# Reshaping a nanobody paratope against a viral head-tail joining protein

## The surface and the starting binder

The target is a head-tail joining protein from a viral metagenome, a class of protein that helps connect a viral capsid to its tail. The binder covers a mixed surface. One side is greasy, formed by Met18 on one helix and Val93, Ile96 and Leu97 on another, with Ser99 and Thr100 just beyond. The middle is the loop Leu23-Gln24-Phe25, which leads into a strand at Val26. The far side is more polar, with Arg75 and Glu77 on strands and Asp66 and His68 in a loop, though Phe64 adds an aromatic patch. Arg15 lies near the binder's third loop.

Target sequence: MSEPAVLELELPLERFNMVAAGLQFVIGRPDTEEWLYLLWDKHFDEVLCRCGDMTARVKCVRVFYDDHIKLNKWRIELGKVIATENWGEANPVDIILESTVLG

The binder is a nanobody, numbered sequentially along the chain shown.

Starting binder sequence: QVKLQESGGGLVQPGESLTLSCAVSVRDLRIYAMGWYRQAPGKQREMVASISPYGSILYLDSVKGRFTVSRDNTKNTVKLQMNSLKPEDTAIYYCNAVHQEGETPTFYWGQGTQVTVSS

Folding the sequences together gives this model.
């Protein structure tokens, strides 16, 4: 039985929280030879995002190159959150509302 | 400063349709996830629909099949087509932009547009 192909990413805390809450839809990576080699001709089923001891496992929708983006032209498109570890439960709406600066 | 301006709200009868529009004052909409939220009196604001920079869409279960979100990255607009409206859809509808890059997510909100569905 084959194991899922997993792309591992380290994220800053606030961006990790967006992923874990299902509010992050794409992660960008730079157009370097290292990322080309890692991503080209590879299949990923999942993205495993990390921040300290916390993890979020997310479906990988696709990995592609976008010429319209100025930086980080490699795009890792995220889907459904499969599981989290060591992450406190948070309502996605509460994350957005708590992050909003009141005028 | 990112500004969002909603339009298209109003008073309609059950079963009718409305199209909400959101004009977004940004240089490049492609780095934002866009969404529509609503808040009825006495209730928490809830996500109605979201659309990623590349067209992946999520809907609140109770609106699936009735509402359609779309975006136009060249005109910097986002639309919410609301069909088969019900009294429970009555709320202030807000456009939202969520910066998808950088370390700190930044959230921007419009002032809202009222949608009222009554018999």
């Amino acid at each position: 039985m084959s194991e899922p192909a997993v792309l591992e990413l380290e994220l800053p805390l606030e961006r990790f929280n967006m992923v874990a809450a299902g509010l992050q839809f794409v992660i960008g990576r730079p157009d370097t030879e290292e990322w080309l080699y890692l991503l080209w001709d590879k299949h990923f089923d999942e993205v495993l995002c990390r921040c300290g001891d916390m993890t979020a496992r997310v479906k990988c929708v696709r990995v592609f190159y976008d010429d319209h983006i100025k930086l980080n032209k490699w795009r890792i498109e995220l889907g459904k959150v499969i599981a989290t570890e060591n992450w406190g439960e948070a309502n996605p709406v509460d994350i957005i509302l708590e992050s909003t600066v009141l005028g | 400063q990112v500004k969002l301006q909603e339009s298209g709200g109003g008073l309609v009868q059950p079963g009718e349709s409305l199209t909400l529009s959101c004009a977004v004052s940004v240089r490049d909409l492609r780095i934002y996830a866009m969404g529509w939220y609503r808040q009825a009196p006495g209730k928490q604001r809830e996500m109605v629909a979201s659309i990623s920079p590349y067209g992946s869409i999520l809907y609140l279960d109770s609106v699936k099949g009735r509402f359609t979100v779309s975006r136009d990255n060249t005109k910097n607009t986002v639309k919410l087509q609301m069909n088969s409206l019900k009294p429970e859809d009555t709320a202030i509808y807000y456009c939202n932009a969520v910066h998808q890059e950088g370390e700190t997510p930044t959230f921007y909100w419009g002032q809202g547009t009222q949608v009222t569905v009554s018999s």

In the starting model, binder CDR2 residue Tyr54 lies against target Val26 and Phe64 and hydrogen-bonds to Asp66 and Arg75. In CDR3, Glu101 forms a salt bridge with Arg75, Gln100 bonds to the Gln24-Phe25 loop, and Phe107 sits on the greasy helix. Structures and binding outcomes alike are computed from models of the complex, not measured. Each mutant is compared with the parent sequence, meaning the best design so far.

## Arg30Lys

Binder Arg30, in CDR1, rests against target His68. The edit keeps the positive charge but changes the side chain that carries it. The mutant is predicted to be neutral, and the parent sequence stays as it is. Lys30 forms a salt bridge with Asp66 instead of touching His68, while Gln100 gains a hydrogen bond to Gln24 and Pro53 meets Val26. Retaining the positive charge probably explains why so little changes.

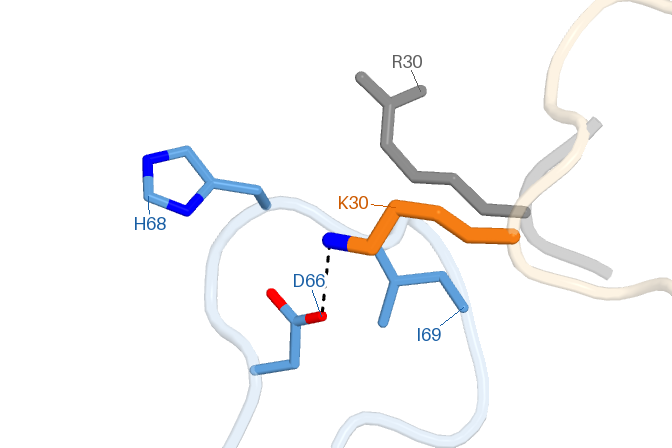
Close-up of Arg30Lys with target residues Asp66, His68 and Ile69; the old side chain is gray, the new one orange and the target's residues blue. Here and below, any dashes link polar atoms that lie close in one sampled model; the text follows the consensus of the predictions, so the two can differ.

## Phe107Trp

Phe107, in CDR3, touches target Met18, Ile96 and Ser99. Tryptophan offers a larger aromatic surface at the same place. This edit, too, is predicted to be neutral and is not carried forward. Trp107 touches the same three residues, so the extra size appears to gain nothing in this background.

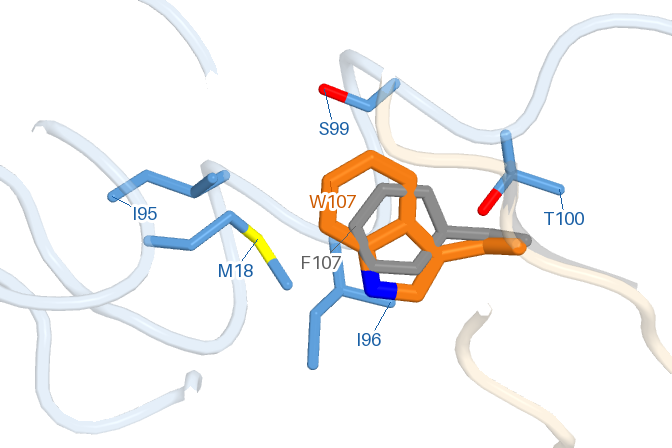
Close-up of Phe107Trp with target residues Met18, Ile95, Ile96, Ser99 and Thr100.

## Tyr54Lys/Glu101Gln

Two residues that meet Arg75 change together. Tyr54 also touches Val26 and Phe64 and bonds to Asp66, while Glu101 adds a backbone hydrogen bond to Arg15. The double mutant is expected to be a much weaker binder, and the parent sequence is kept. The model gives no reliable placement for either new residue. Lysine brings a positive charge near Arg75 and glutamine removes a negative one, a plausible reason for the loss, but the two effects cannot be separated.

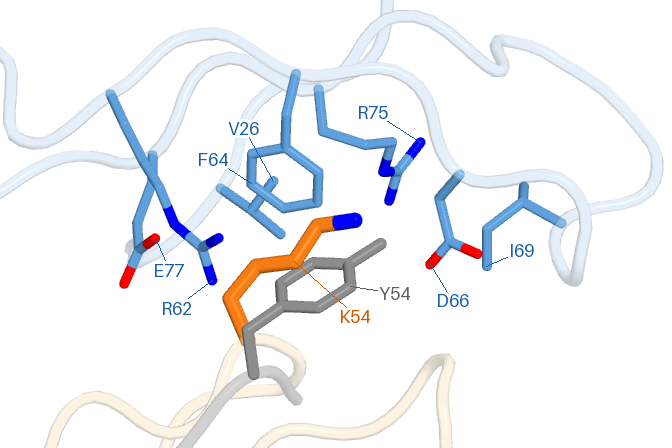
Close-up of Tyr54Lys, laid onto the earlier design's pose, with target residues Val26, Arg62, Phe64, Asp66, Ile69, Arg75 and Glu77.

## Ser52Tyr

Ser52 is a small CDR2 residue in contact with target Phe25. The edit puts a large aromatic ring in its place. It is predicted to be strongly deleterious, so Ser52 remains. No dependable contacts can be read for Tyr52; the likeliest explanation is that the site has little room for a side chain this big.

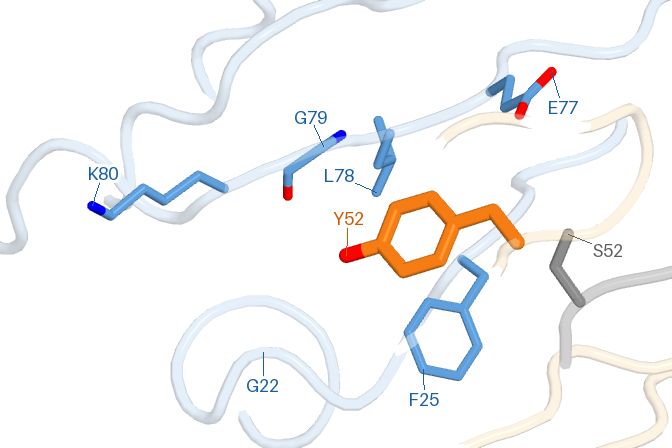
Close-up of Ser52Tyr with target residues Gly22, Phe25, Glu77, Leu78, Gly79 and Lys80.

## Tyr54Trp/Gln100Thr

Here Tyr54 becomes a larger aromatic residue, and Gln100 a shorter polar one. Gln100 hydrogen-bonds through its backbone to target Gln24 and through its side chain to the backbone of Phe25, and also touches Val26. The pair is expected to reduce affinity greatly, and neither edit is kept. With no trustworthy arrangement of the new residues, the contacts cannot say which edit matters more. Threonine's shorter side chain may fail to replace the glutamine's reach.

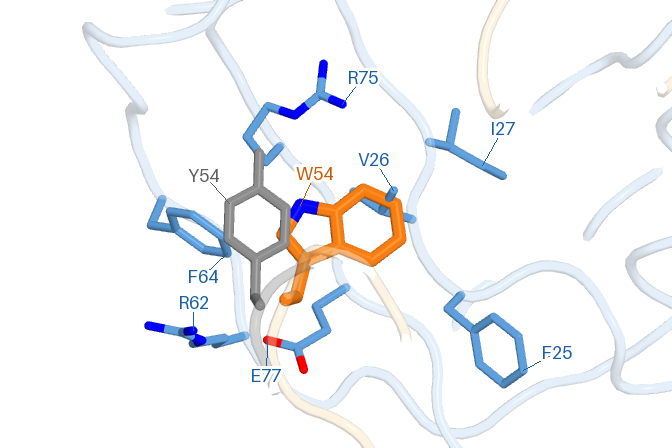
Close-up of Tyr54Trp, laid onto the earlier design's pose, with target residues Phe25, Val26, Ile27, Arg62, Phe64, Arg75 and Glu77.

## Glu101Asp/Thr104Pro

Glu101 holds its salt bridge to target Arg75 and its backbone bond to Arg15; Thr104 only grazes Glu14 and Arg15. The edits shorten the acid and place a proline three residues later. Together they are predicted to be beneficial, and both enter the parent sequence. Asp101 keeps the salt bridge but not the backbone bond, which Gln100 now makes to Arg15. Gln100 also bonds to Gln24, and Ile31 reaches Ile69. Pro104 has the same slight contacts as threonine. The retained negative charge suits Arg75, but the gain belongs to the pair.

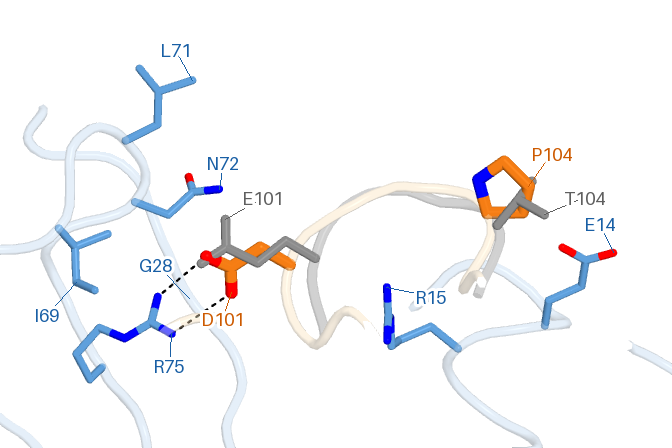
Close-up of Glu101Asp/Thr104Pro with target residues Glu14, Arg15, Gly28, Ile69, Leu71, Asn72 and Arg75.

## Tyr54Leu/Phe107Pro

This mutant replaces two aromatic residues at opposite ends of the interface: Tyr54, with its contacts to Val26, Phe64, Asp66 and Arg75, and Phe107, set against Met18, Ile96 and Ser99. It is expected to be a weaker binder, and the parent sequence stands. Leu54 still touches Val26 and Phe64, and now Glu77, but has no polar group to bond to Asp66 or Arg75. Pro107 meets Ile96, Ser99 and Thr100 but loses Met18. Either loss could contribute.

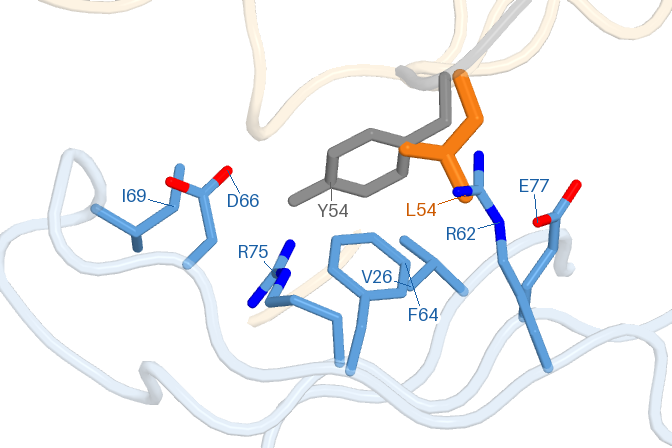
Close-up of Tyr54Leu with target residues Val26, Arg62, Phe64, Asp66, Ile69, Arg75 and Glu77.

## Gln100Phe/Asp101Trp

Two neighboring polar residues become aromatic. The Gln100 backbone bonds to target Arg15 and Gln24, while its side chain bonds to Gln24 and to the backbone of Phe25 and Val26; Asp101 pairs with Arg75. The mutant is predicted to be severely deleterious and is dropped. The new residues have no reliably modeled contacts. Phenylalanine cannot make the glutamine side chain's hydrogen bonds, and tryptophan carries no negative charge for Arg75, so both changes are plausible causes.

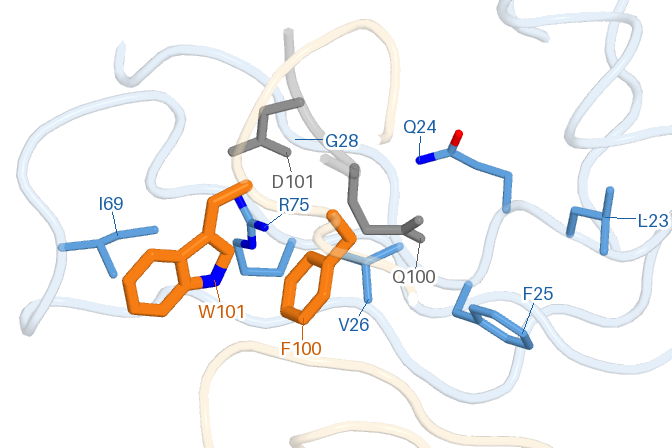
Close-up of Gln100Phe/Asp101Trp with target residues Leu23, Gln24, Phe25, Val26, Gly28, Ile69 and Arg75.

## Pro105His

Pro105, in CDR3, nestles against target Glu14, Arg15 and Met18. Histidine is larger and more polar. The edit is expected to reduce affinity, so proline stays. His105 makes a backbone hydrogen bond to Glu14 but loses the contact with Met18, and the neighboring Glu103 loses its salt bridge with Arg15. Asp101 gains a bond to the backbone of Gly28, which does not seem to compensate. The lost nonpolar contact is a likely part of the cost.

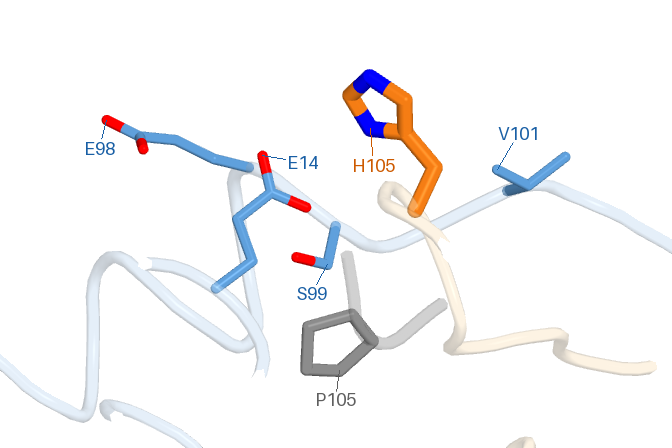
Close-up of Pro105His, with the old binder laid onto the new pose and target residues Glu14, Glu98, Ser99 and Val101.

## Asp101Asn

This edit removes the charge from Asp101, the partner of target Arg75, while keeping nearly the same size. On its own, it is predicted to be deleterious, and aspartate is retained. Asn101 still hydrogen-bonds to Arg75, but the salt bridge is gone. Gln100 also loses its bonds to Arg15 and Gln24, and Arg30 its contact with Ile69, although Ser50 and Ser56 now touch Phe25. The result suggests that a hydrogen bond is a poor substitute for opposite charges here.

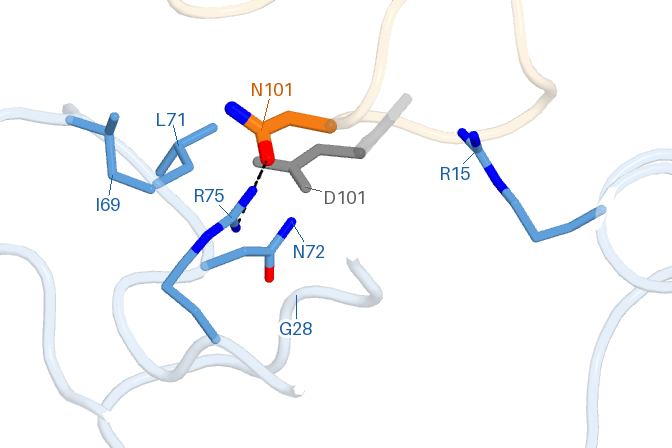
Close-up of Asp101Asn with target residues Arg15, Gly28, Ile69, Leu71, Asn72 and Arg75.

## Tyr54Phe/Pro104Phe

Tyr54Phe keeps the aromatic ring but removes the hydroxyl from a residue bonded to target Asp66 and Arg75. Pro104, only lightly in contact with Glu14 and Arg15, becomes a bulky aromatic. The combination is expected to make a far weaker binder, and the parent sequence is unchanged. The model does not settle on a believable interface. The missing hydroxyl may matter, but the edit at 104 could be equally responsible.

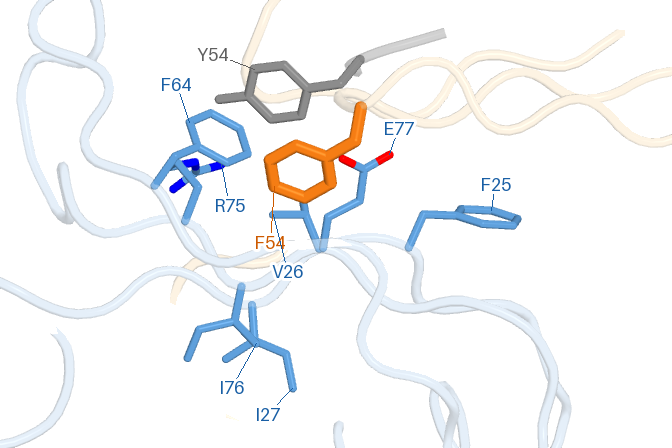
Close-up of Tyr54Phe, laid onto the earlier design's pose, with target residues Phe25, Val26, Ile27, Phe64, Arg75, Ile76 and Glu77.

## Pro53Val/Pro104Arg

Both edits replace a proline: Pro53 in CDR2, which touches target Val26, and Pro104 in CDR3, at the edge of Glu14 and Arg15. A large loss of affinity is predicted, and both prolines stay. Neither new residue is placed with confidence, so the contacts offer no explanation and leave the two edits tangled.

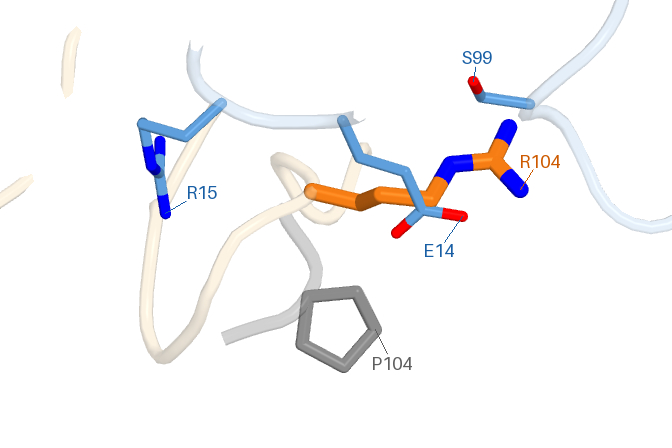
Close-up of Pro104Arg, laid onto the earlier design's pose, with target residues Glu14, Arg15 and Ser99.

## Asp101His

Asp101 is again edited alone, this time to a larger ring in place of the acid that pairs with target Arg75. The mutant is predicted to be strongly deleterious, and the parent sequence keeps its aspartate. His101 touches and hydrogen-bonds to Asn72 instead of Arg75. In CDR1, Arg30 loses His68 and Ile69, and Ile31 also loses Ile69. Losing the negative charge opposite Arg75 is the simplest explanation.

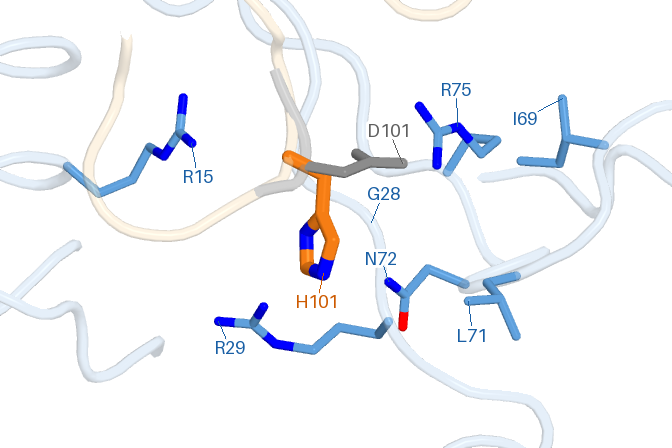
Close-up of Asp101His with target residues Arg15, Gly28, Arg29, Ile69, Leu71, Asn72 and Arg75.

## Ile31Thr/Gly102Glu

Ile31, in CDR1, touches target Ile69, and Gly102 makes a backbone hydrogen bond to Arg15. The edits make the first residue more polar and give the second an acidic side chain. The pair is expected to enhance affinity, and both edits are carried forward. The direct contacts of both positions persist. Elsewhere, Ser50 and Ser56 meet Phe25 and Val98 meets Met18, while Arg30 loses Ile69 and Arg45 loses Leu97. These mixed shifts do not clearly explain the gain or assign it to either edit.

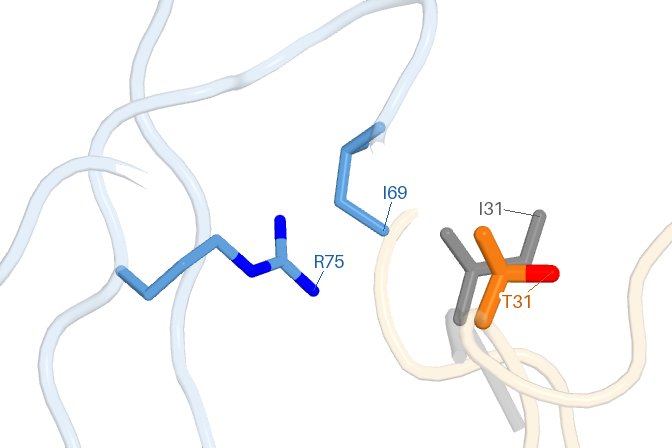
Close-up of Ile31Thr with target residues Ile69 and Arg75.

## Val98Ile

Val98, at the start of CDR3, touches target Met18. Isoleucine is slightly larger and equally nonpolar. This single edit is predicted to be beneficial and joins the parent sequence. Ile98 contacts Ile96 rather than Met18. Arg45 regains Leu97, Gln100 touches Gln24, and Trp109 bonds to the backbone of Ile96; in exchange, Thr31 loses Ile69, and Ser50 and Ser56 lose Phe25. A somewhat larger nonpolar side chain plausibly suits this greasy region.

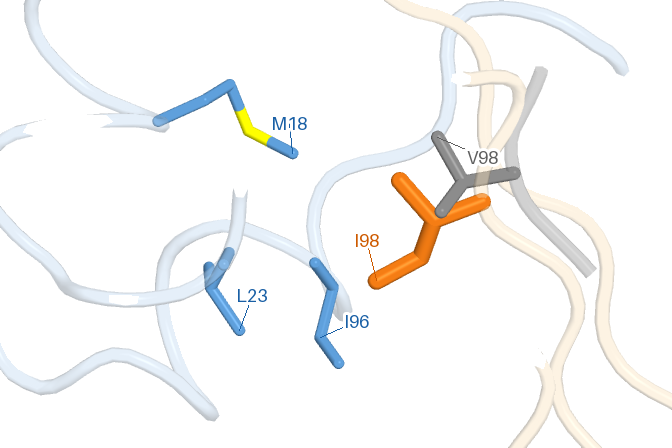
Close-up of Val98Ile with target residues Met18, Leu23 and Ile96.

## Asp101Ser/Pro104Asn

Asp101 now has both its salt bridge to target Arg75 and a backbone bond to Arg15; Pro104 still only skims Glu14 and Arg15. Both become small or medium polar residues. The mutant is expected to be a much weaker binder, and it is set aside. Ser101 makes no lasting contact with the target, while Asn104 keeps the same faint touches. Ile98 also loses Ile96, and Gln100 loses its backbone bond to Gln24. Serine's lack of charge is a reasonable cause, though the edit at 104 may contribute.

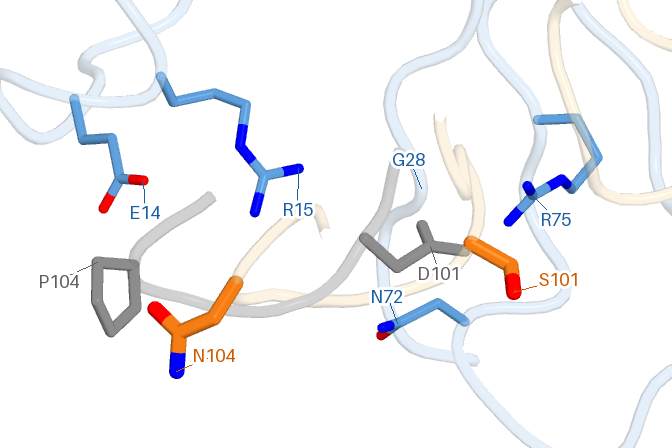
Close-up of Asp101Ser/Pro104Asn with target residues Glu14, Arg15, Gly28, Asn72 and Arg75.

## Ala33Gly/Pro104Leu

Ala33, in CDR1, sits against target Phe25; glycine removes its small side chain. Pro104 changes to leucine in the same mutant. Together they are predicted to be highly deleterious, and the parent sequence is kept. Gly33 has only a slight contact with Phe25, while Leu104 gains a contact with Glu14. Ile98 moves from Ile96 to Phe25, and Arg30 and Arg45 lose His68 and Leu97. The lost methyl group may weaken the fit, but new contacts also appear, and the cause remains unresolved.

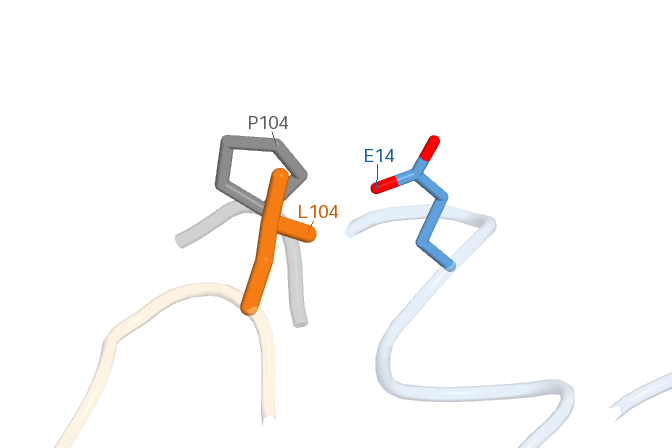
Close-up of Pro104Leu with target residue Glu14.

## Glu102Gly/Phe107Trp

The first edit restores glycine at 102, where Glu102 makes a backbone hydrogen bond to target Arg15. The second brings tryptophan back to 107, where Phe107 touches Met18 and Ile96. The mutant is expected to be a stronger binder, and both edits enter the parent sequence. Gly102 keeps the backbone bond. Trp107 holds Met18 and Ile96, adds Ser99 and Thr100, and its side chain bonds to the backbone of Ile96. The larger aromatic surface plausibly helps, but tryptophan alone is neutral in the earlier background, so the gain may depend on context or on Gly102.

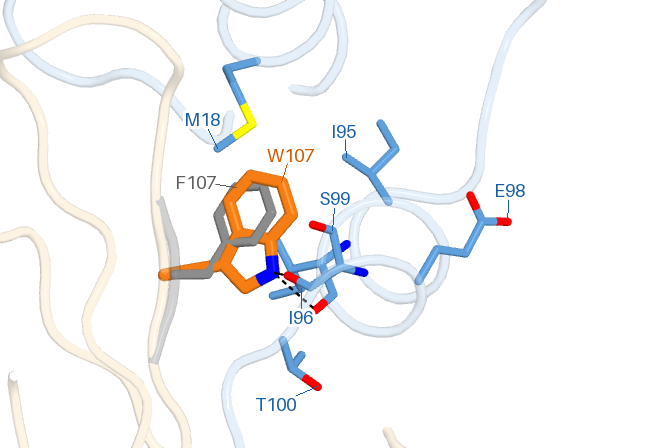
Close-up of Phe107Trp with target residues Met18, Ile95, Ile96, Glu98, Ser99 and Thr100.

## Tyr54His/Asp101Gly

Both edited residues engage target Arg75: Tyr54 by a hydrogen bond, alongside its contacts with Val26, Phe64 and Asp66, and Asp101 by a salt bridge. The pair is predicted to be deleterious, and the parent sequence remains in place. His54 touches Phe64 and Glu77, and Gly101 makes only a backbone bond to Arg15. Both links to Arg75 are therefore lost, a likely reason for the decline, though the share of each is unknown.

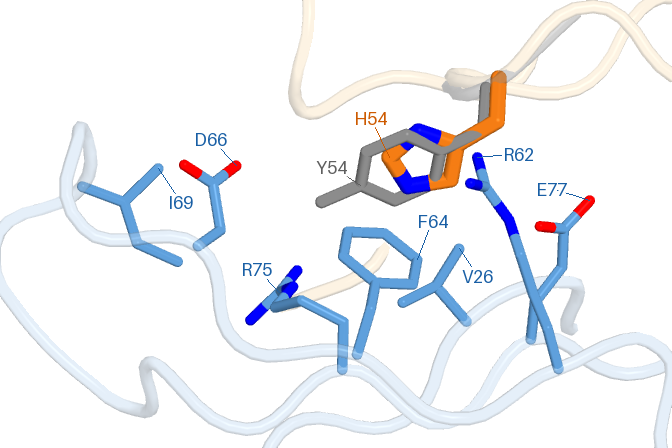
Close-up of Tyr54His with target residues Val26, Arg62, Phe64, Asp66, Ile69, Arg75 and Glu77.

## The best design

The best design overall is the Glu102Gly/Phe107Trp mutant. Relative to the start it carries Ile31Thr, Val98Ile, Glu101Asp, Thr104Pro and Phe107Trp, and it is predicted to be a far stronger binder.

Final binder sequence: QVKLQESGGGLVQPGESLTLSCAVSVRDLRTYAMGWYRQAPGKQREMVASISPYGSILYLDSVKGRFTVSRDNTKNTVKLQMNSLKPEDTAIYYCNAIHQDGEPPTWYWGQGTQVTVSS

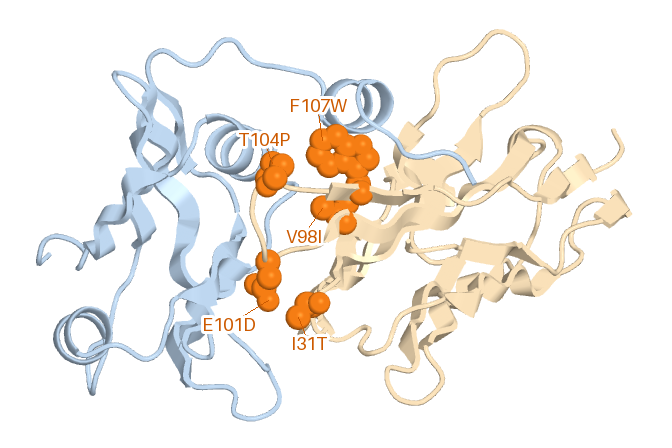
The whole final complex, with the target pale blue, the binder pale orange and the side chains that differ from the start shown as orange spheres.

## What this target wants from a binder

The predictions favor a negative charge at binder position 101, facing target Arg75. Asparagine and histidine, each tested alone, are both unfavorable, and every other uncharged replacement appears in a losing pair. Aspartate and glutamate both form the salt bridge; aspartate arrives in a favorable pair, so its advantage over glutamate is not isolated.

Tyrosine is the safest choice at 54, where it combines an aromatic surface for Val26 and Phe64 with hydrogen bonds to Asp66 and Arg75. Lysine, tryptophan, leucine, phenylalanine and histidine all lose, but always beside another edit. Glutamine at 100 deserves similar caution: its side chain and backbone both bond to the Leu23-Val26 stretch, and both replacements fail in pairs.

Against the greasy helices, the predictions favor isoleucine at 98, proline at 105 and a large aromatic at 107. Tryptophan at 107 is neutral alone and favorable with Gly102, while proline there appears only in a losing pair. Near Phe25, position 52 should stay small, since tyrosine is strongly unfavorable; alanine at 33 is a sensible choice, though glycine is tested only alongside another edit.

Some positions leave more freedom or more doubt. Position 30 accepts either arginine or lysine. Threonine at 31 and both glycine and glutamate at 102 occur in improved pairs, so their separate effects are unknown. Proline at 104 is favored, yet it makes little contact and is never tested alone. The main things to avoid are losing the acid opposite Arg75, crowding Phe25 with a bulky residue at 52, and giving up the nonpolar contact at 105.